Mutating a minibinder against the ubiquitin-like modifier HUB1

The target was the ubiquitin-like modifier HUB1: MKALPPKRPIQYNLIEVEVNDRLGKKVRVKCSPSDTVGDFKKLVAAQIGTDPKKVILKKWYKEYKDHITLDDYEIHNGMNLELYYR

The starting binder was: SSEEEALKALKALGMYIVDNELPVPEYVKDLFSEARMEFERNGGRPNYEKWRKAFEKLAEVFGIDVSKLDLSEEFDIREVAERLLELIKSQ

In silico complex, binder last:
């Protein structure tokens, strides 16, 4: 009789990441540190109504590559990323 | 254009920091990102208050005396970026 977890034994480590576009619009997007940048771009695109393949994310001259996770890039809760379009 | 020259100088400064793995706090990077994106959005019309704050905080990160930068009311972004890069390199 092993309870699983209260149904919440697994901790969900959700964060909010802000993206700032060239029109000055700032959007907060909930995500997981385990998401890849590509997964995150899909979340961003869904929220702002654009094609995720057009989304480019940068911070201070560094472009974030799709296959690397947010956690591997050390992207934290509350961080702001620069949004550009391909 | 003056916008292009300023952006080029800012890029040289930023790339030097990135290429040499010099630590810069995230909030300082955010100041530059916001100032630059607004600058680009407005056709190169600077928000001098945002740029001043960004440059002051970056200088502070490297222990550079802010008085060595010409941060007058409508300062030249290109000149300050170039000057700050020179000062960082001289350390």
């Amino acid at each position: 009789m092993k309870a699983l977890p209260p149904k919440r034994p697994i901790q969900y480590n959700l964060i909010e990441v802000e993206v700032n576009d060239r029109l000055g619009k700032k959007v907060r997007v909930k995500c997981s540190p385990s998401d890849t940048v590509g997964d995150f771009k899909k979340l961003v695109a869904a929220q702002i109504g654009t094609d995720p393949k057009k989304v480019i994310l940068k911070k201070w001259y560094k472009e974030y590559k799709d296959h690397i996770t947010l956690d591997d890039y050390e992207i934290h809760n509350g961080m702001n990323l620069e949004l550009y379009y391909r | 254009s003056s916008e292009e020259e300023a952006l080029k100088a800012l890029k040289a400064l930023g790339m030097y920091i990135v290429d040499n793995e010099l630590p810069v706090p995230e909030y300082v990077k955010d100041l530059f990102s916001e100032a630059r994106m607004e600058f680009e959005r407005n056709g190169g019309r600077p928000n001098y208050e945002k740029w001043r704050k960004a440059f002051e905080k970056l200088a502070e990160v490297f222990g550079i005396d802010v008085s060595k930068l010409d941060l007058s009311e409508e300062f030249d972004i290109r000149e300050v970026a170039e000057r700050l890069l020179e000062l960082i390199k001289s350390q």

All structures and effects on binding described here were computed by a model, and none was measured.

We began with E40→D, in the binder's second helix, where the glutamate only grazed the target's R22 and Y84. The mutation was predicted to be tolerated, with no real gain, so the starting design remained the incumbent. The shorter aspartate rested against R22, while the binder's R36 lost its salt bridge to the target's E82.

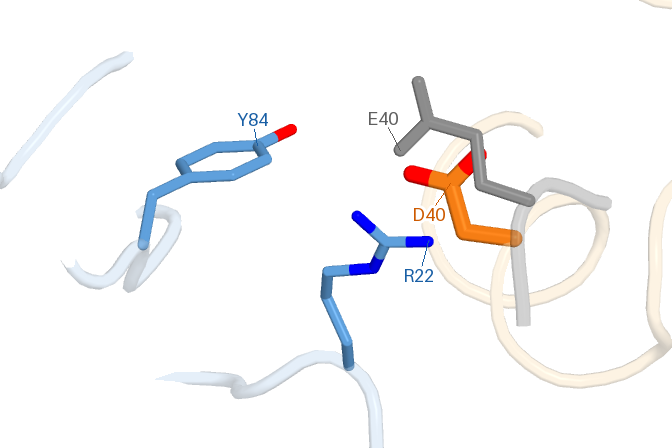
E40→D beside target R22 and Y84, with the old side chain gray, the new one orange and target residues blue. Here and below, any dashes link polar atoms that lie close in one sampled model; the text goes by what most predictions agree on, which may be fewer bonds.

Round two tried M37→Q on the same helix, replacing a methionine that lay against the target's N20, D21, R22 and E82. The calculation was indifferent, and the incumbent stayed. Glutamine only brushed those residues, which suggested that close packing here contributed little.

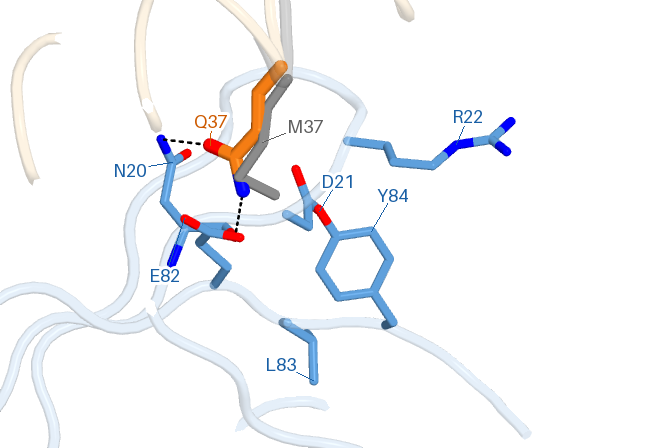
M37→Q with target N20, D21, R22 and E82.

Next came R36→H. This binder arginine formed a salt bridge with E82 and a hydrogen bond with Y84, both on a target strand. The mutation was disfavored by the calculation and dropped. The model could not place the variant reliably. Histidine is shorter and mostly uncharged, so it probably could not stand in for arginine with these partners.

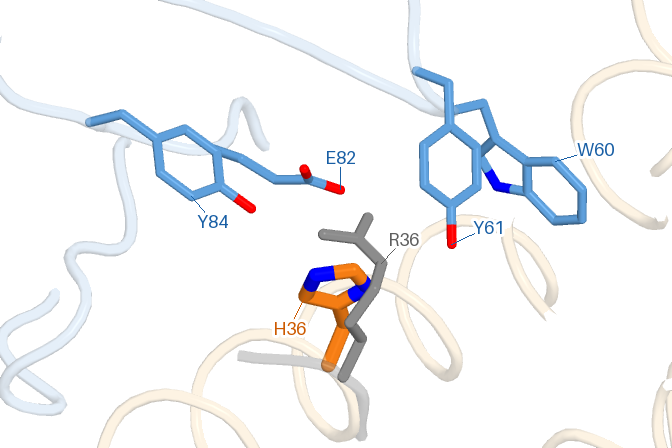
R36→H with target W60, Y61, E82 and Y84.

Round four combined E26→Y/D30→Y/L58→F. The binder's two acids, on helix 2, had formed salt bridges with the target's K59, while L58, on helix 3, leaned on the target's W60. The set was predicted to be damaging and was discarded. No dependable binding arrangement emerged. Losing the charges facing K59 was a plausible cause, though the added aromatic bulk could also have mattered.

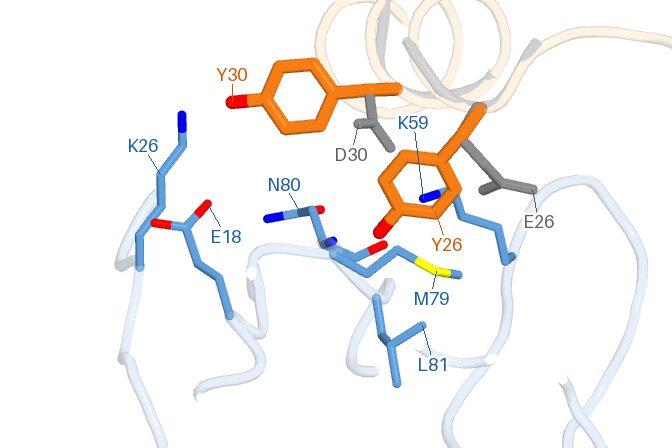
E26→Y/D30→Y near target K59, M79 and N80, with the variant overlaid on the earlier design's pose.

With R36→N we returned to the binder arginine that engaged the target's E82 and Y84. The calculation disfavored it, leaving the incumbent in place. The variant's position on the target was uncertain. Asparagine can donate hydrogen bonds, but like histidine it lacks arginine's reach and steady positive charge, the likely requirements here.

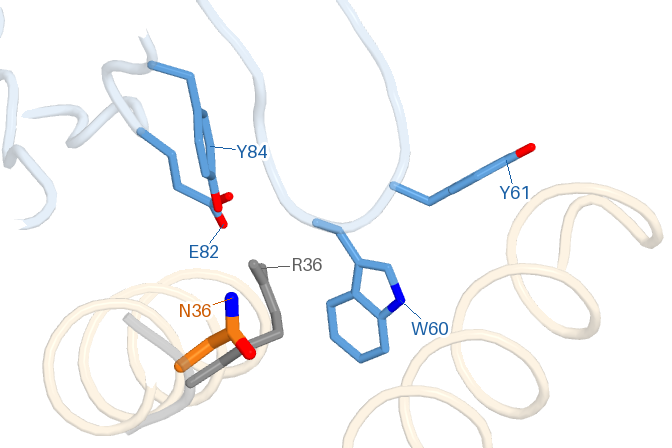
R36→N with target W60, Y61, E82 and Y84.

Round six moved to binder helix 1 with L10→V, where leucine made only glancing contact with the target's Y61. This was predicted to be neutral and was not kept. The modelled complex was too uncertain to show what valine touched, but a marginal side chain presumably had little to lose.

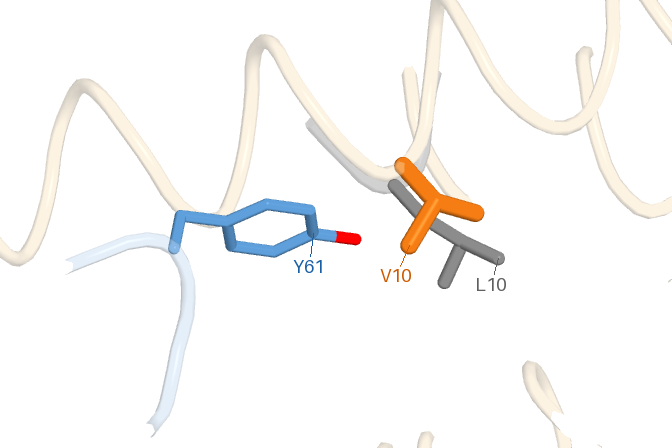
L10→V beside target Y61.

Then came I17→Y/M37→K/R41→N. The binder's I17, on helix 1, had sat against the target's W60, M37 against N20, D21, R22 and E82, and R41, on helix 2, against R22 and L23. The combination was disfavored by the calculation and set aside. It gave no trustworthy pose. Tyrosine may have crowded W60, or lysine may have been repelled by R22, but the effects could not be separated.

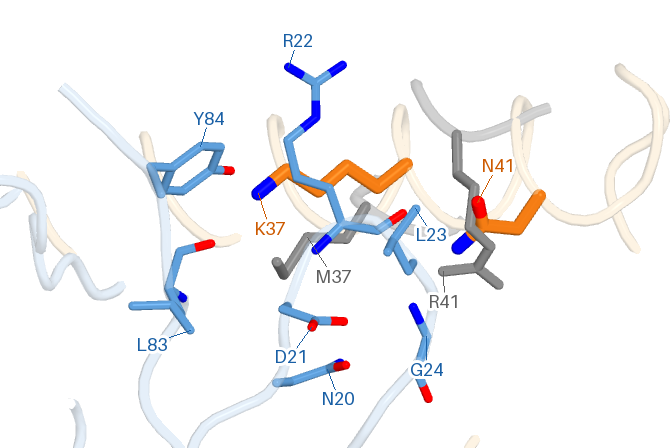
M37→K/R41→N near target N20, D21, R22 and L23, with the variant overlaid on the earlier design's pose.

Round eight reversed a charge on binder helix 1 with K11→E, at a lysine that rested on the target's Y61. The mutation was predicted to be advantageous, and this design became the incumbent. Glutamate kept the contact with Y61, and elsewhere the binder's E26 gained a hydrogen bond to the target's H76. Both side chains can lay their methylene groups against a ring, so the benefit may have come from charge, since the target's sequence is rich in lysine around Y61.

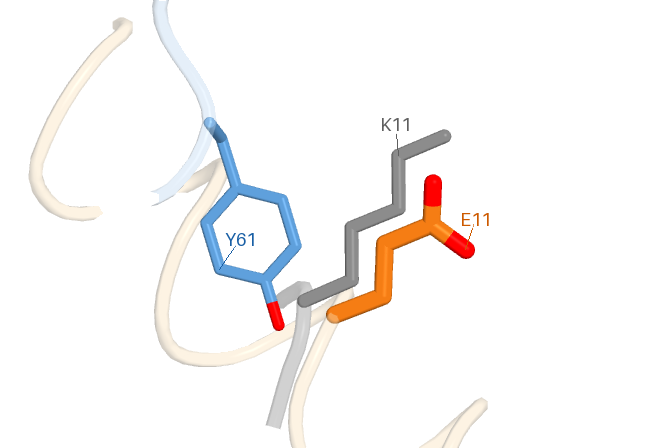
K11→E beside target Y61.

E11→R followed, replacing the glutamate that now lay on the target's Y61. The calculation disfavored this mutation, and E11 stayed. The complex could no longer be modelled with confidence. With both lysine and arginine trailing glutamate, position 11 appeared to prefer negative charge to positive.

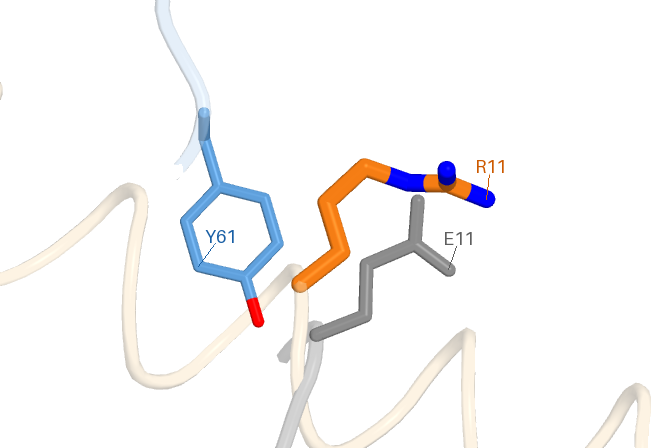
E11→R beside target Y61.

Round ten brought F32→H/E34→D/K68→E. On binder helix 2, F32 had packed against the target's W60 and E34 had formed a salt bridge with the target's K26. K68, in a binder loop, had no lasting contact. The trio was strongly favored by the calculation and became the incumbent. Histidine kept a ring against W60, while neither D34 nor E68 held on to the target. These contacts did not explain the gain. A more negative binder may have suited this basic surface, but no mutation could be credited individually.

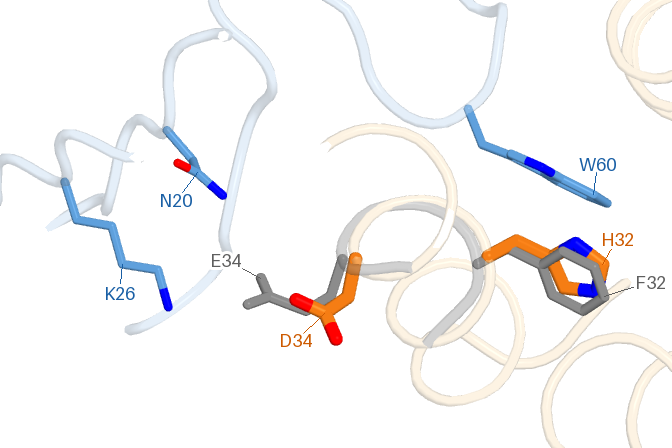
F32→H/E34→D with target N20, K26 and W60.

We next tested G14→Q/E40→D/R41→I. The binder's G14, on helix 1, had just skimmed the target's Y61, E40 had lightly touched R22 and Y84, and R41 now lay against L23 and G24. The set was predicted to be severely damaging and was rejected. The model found no convincing placement. E40→D alone had been tolerated in the starting design, so suspicion leaned toward the other mutations, perhaps glutamine crowding Y61, although the background had changed since then.

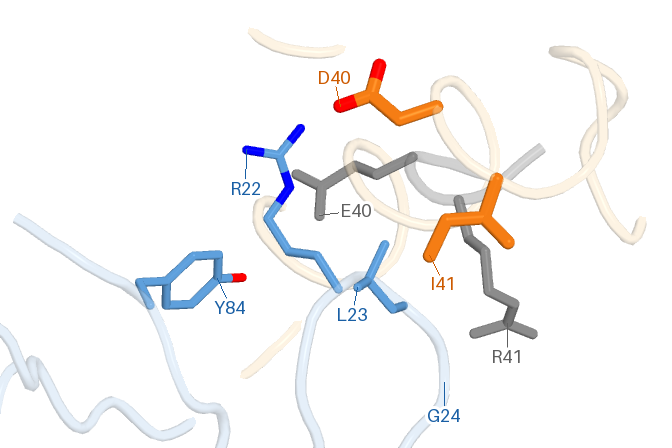
R41→I/E40→D near target R22, L23, G24 and Y84, with the variant overlaid on the earlier design's pose.

Round twelve made a single mutation, R41→D, at the binder arginine that lay against the target's L23 and G24. The calculation favored it by a wide margin, making it the new incumbent. Aspartate formed a salt bridge with the target's R22, so a likely repulsion between arginines gave way to an attraction. Farther off, the binder's L10 gained a backbone hydrogen bond to the target's Y61, and R36 also hydrogen bonded to that tyrosine. The binder's V18 replaced V24 against the target's W60, and M37 left the target's D21.

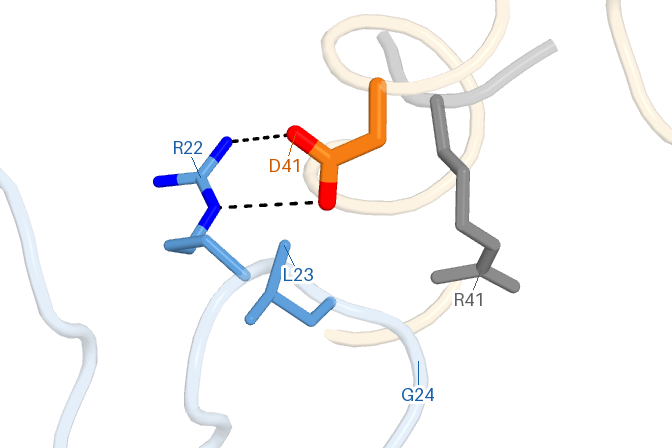
R41→D with target R22, L23 and G24.

E11→F/D30→T/D41→Q came next. In the incumbent, E11 rested on the target's Y61, D30 paired with its K59, and D41 with its R22. Together the mutations were predicted to be highly damaging, and they were dropped. No reliable complex was obtained. Each removed a negative charge, and the substitutions at 30 and 41 ruled out salt bridges, a likely explanation even though the blame could not be divided.

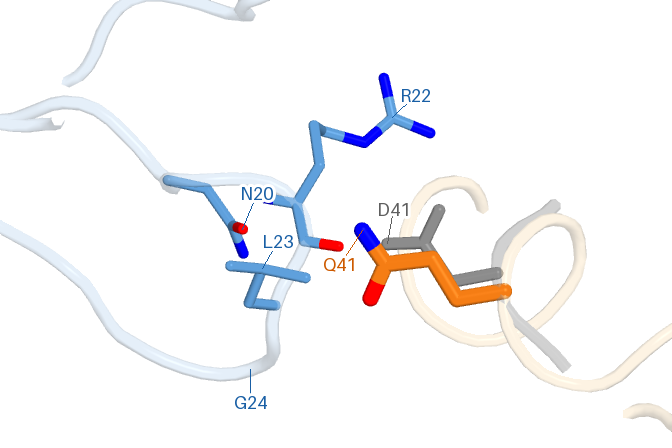
D41→Q near target N20, R22, L23 and G24, with the variant overlaid on the earlier design's pose.

Round fourteen tried S33→R/R36→M/D41→N, all on binder helix 2. S33 had packed against and hydrogen bonded to the target's E82, R36 had engaged Y61, E82 and Y84, and D41 had paired with R22. The calculation strongly disfavored the set, and the incumbent stood. R33 took over the salt bridge to E82 and the hydrogen bond to Y84, M36 merely leaned on Y61, and N41 lost hold of the target. The binder shifted, gaining some packing through L10, V18 and V24 but losing the contacts of E11 and L10's backbone with Y61, and of E26 with H76. Supplying the arginine from another helical turn apparently could not make up for these losses.

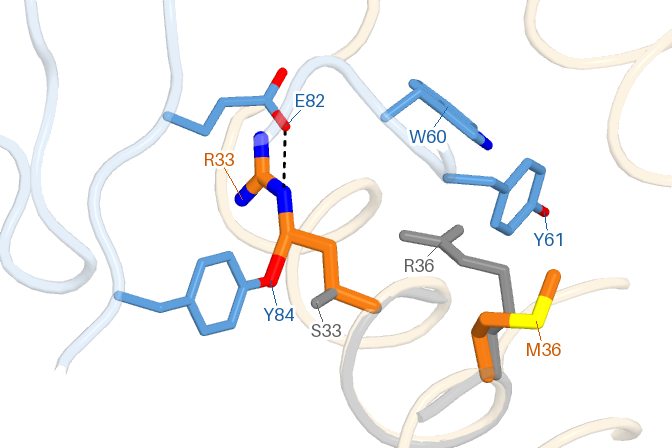
S33→R/R36→M with target W60, Y61, E82 and Y84, with the old binder overlaid on the new pose.

Then L58→A trimmed the leucine on binder helix 3 that touched the target's W60. This was predicted to be tolerated, but offered no advantage and was not adopted. Alanine made no persistent contact, and the binder's V24 replaced V18 against W60. The tryptophan probably had enough other neighbors to spare the leucine.

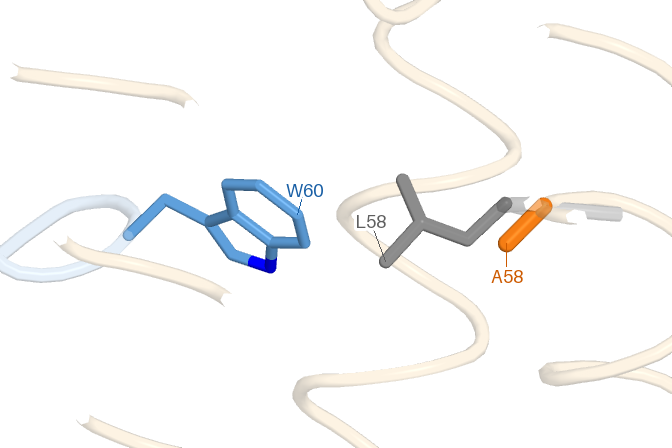
L58→A beside target W60.

In round sixteen, E26→A removed the binder glutamate that hydrogen bonded to the target's H76. The calculation weighed heavily against it, so E26 was retained. Alanine did not engage the target. Although the binder's V24 gained contact with the target's W60, R36 stopped packing on Y61 and E40 lost a hydrogen bond to Y84. Such distant losses suggested that E26 helped to seat the whole helix.

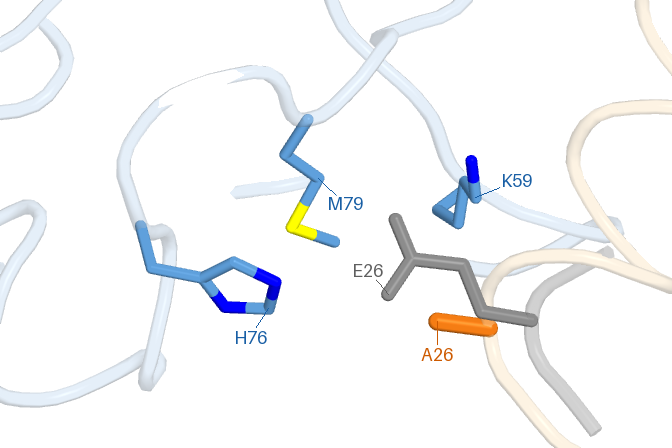
E26→A with target K59, H76 and M79.

E40→Q addressed a binder glutamate that by now formed a salt bridge with the target's R22, and both packed against and hydrogen bonded to Y84. The mutation was predicted to be very damaging and was rejected. Glutamine scarcely reached either partner, the binder's V18 left the target's W60, and R36 lost its hydrogen bond to Y61. Because glutamine is nearly the same shape, the missing charge was the likely cause. That also fit the earlier tolerance of aspartate, which preserved it.

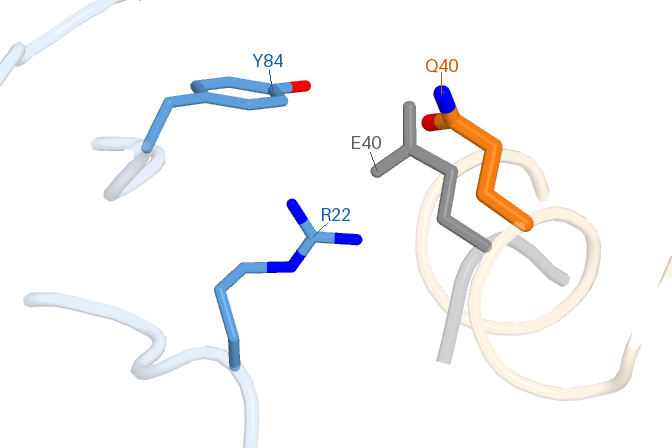
E40→Q with target R22 and Y84.

The best design overall came from round twelve and carried K11→E/F32→H/E34→D/R41→D/K68→E. It was strongly favored over the start, with a confidently predicted interface.

Its sequence was: SSEEEALKALEALGMYIVDNELPVPEYVKDLHSDARMEFEDNGGRPNYEKWRKAFEKLAEVFGIDVSELDLSEEFDIREVAERLLELIKSQ

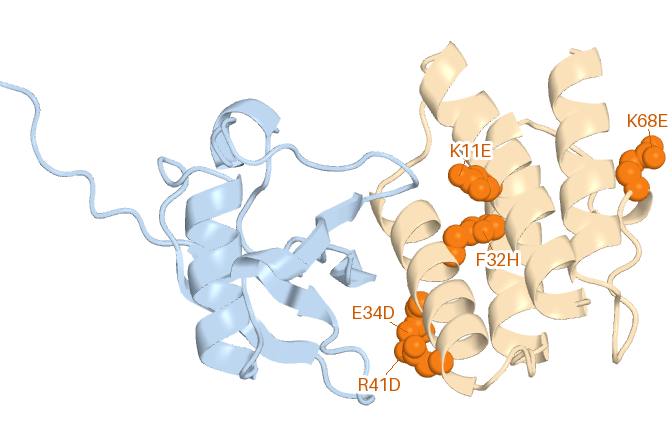
The final complex, with the target pale blue, the binder pale orange and side chains that differ from the start as orange spheres.

So what did this target want? The predictions favored acidic binder side chains facing its basic and polar groups: E40 and D41 at the target's R22, and E26 at its H76. They also favored glutamate at binder position 11, against the target's Y61. The binder's D30 paired with the target's K59, though it was never mutated alone. The positive charge to keep was binder R36, long enough to engage the target's E82, Y84 and Y61, with the binder's S33 also bonding to E82.

Around the target's aromatic loop, the predictions supported a bed of mostly nonpolar packing, with binder M15 against Y61 and I17, V18, K29, H32 and L58 against W60. Not every contact was essential, since binder positions 10, 37 and 58 each tolerated a substitution. What the predictions advised against was positive charge at binder positions 11 and 41, shortening R36, and stripping the carboxylate from E26 or E40.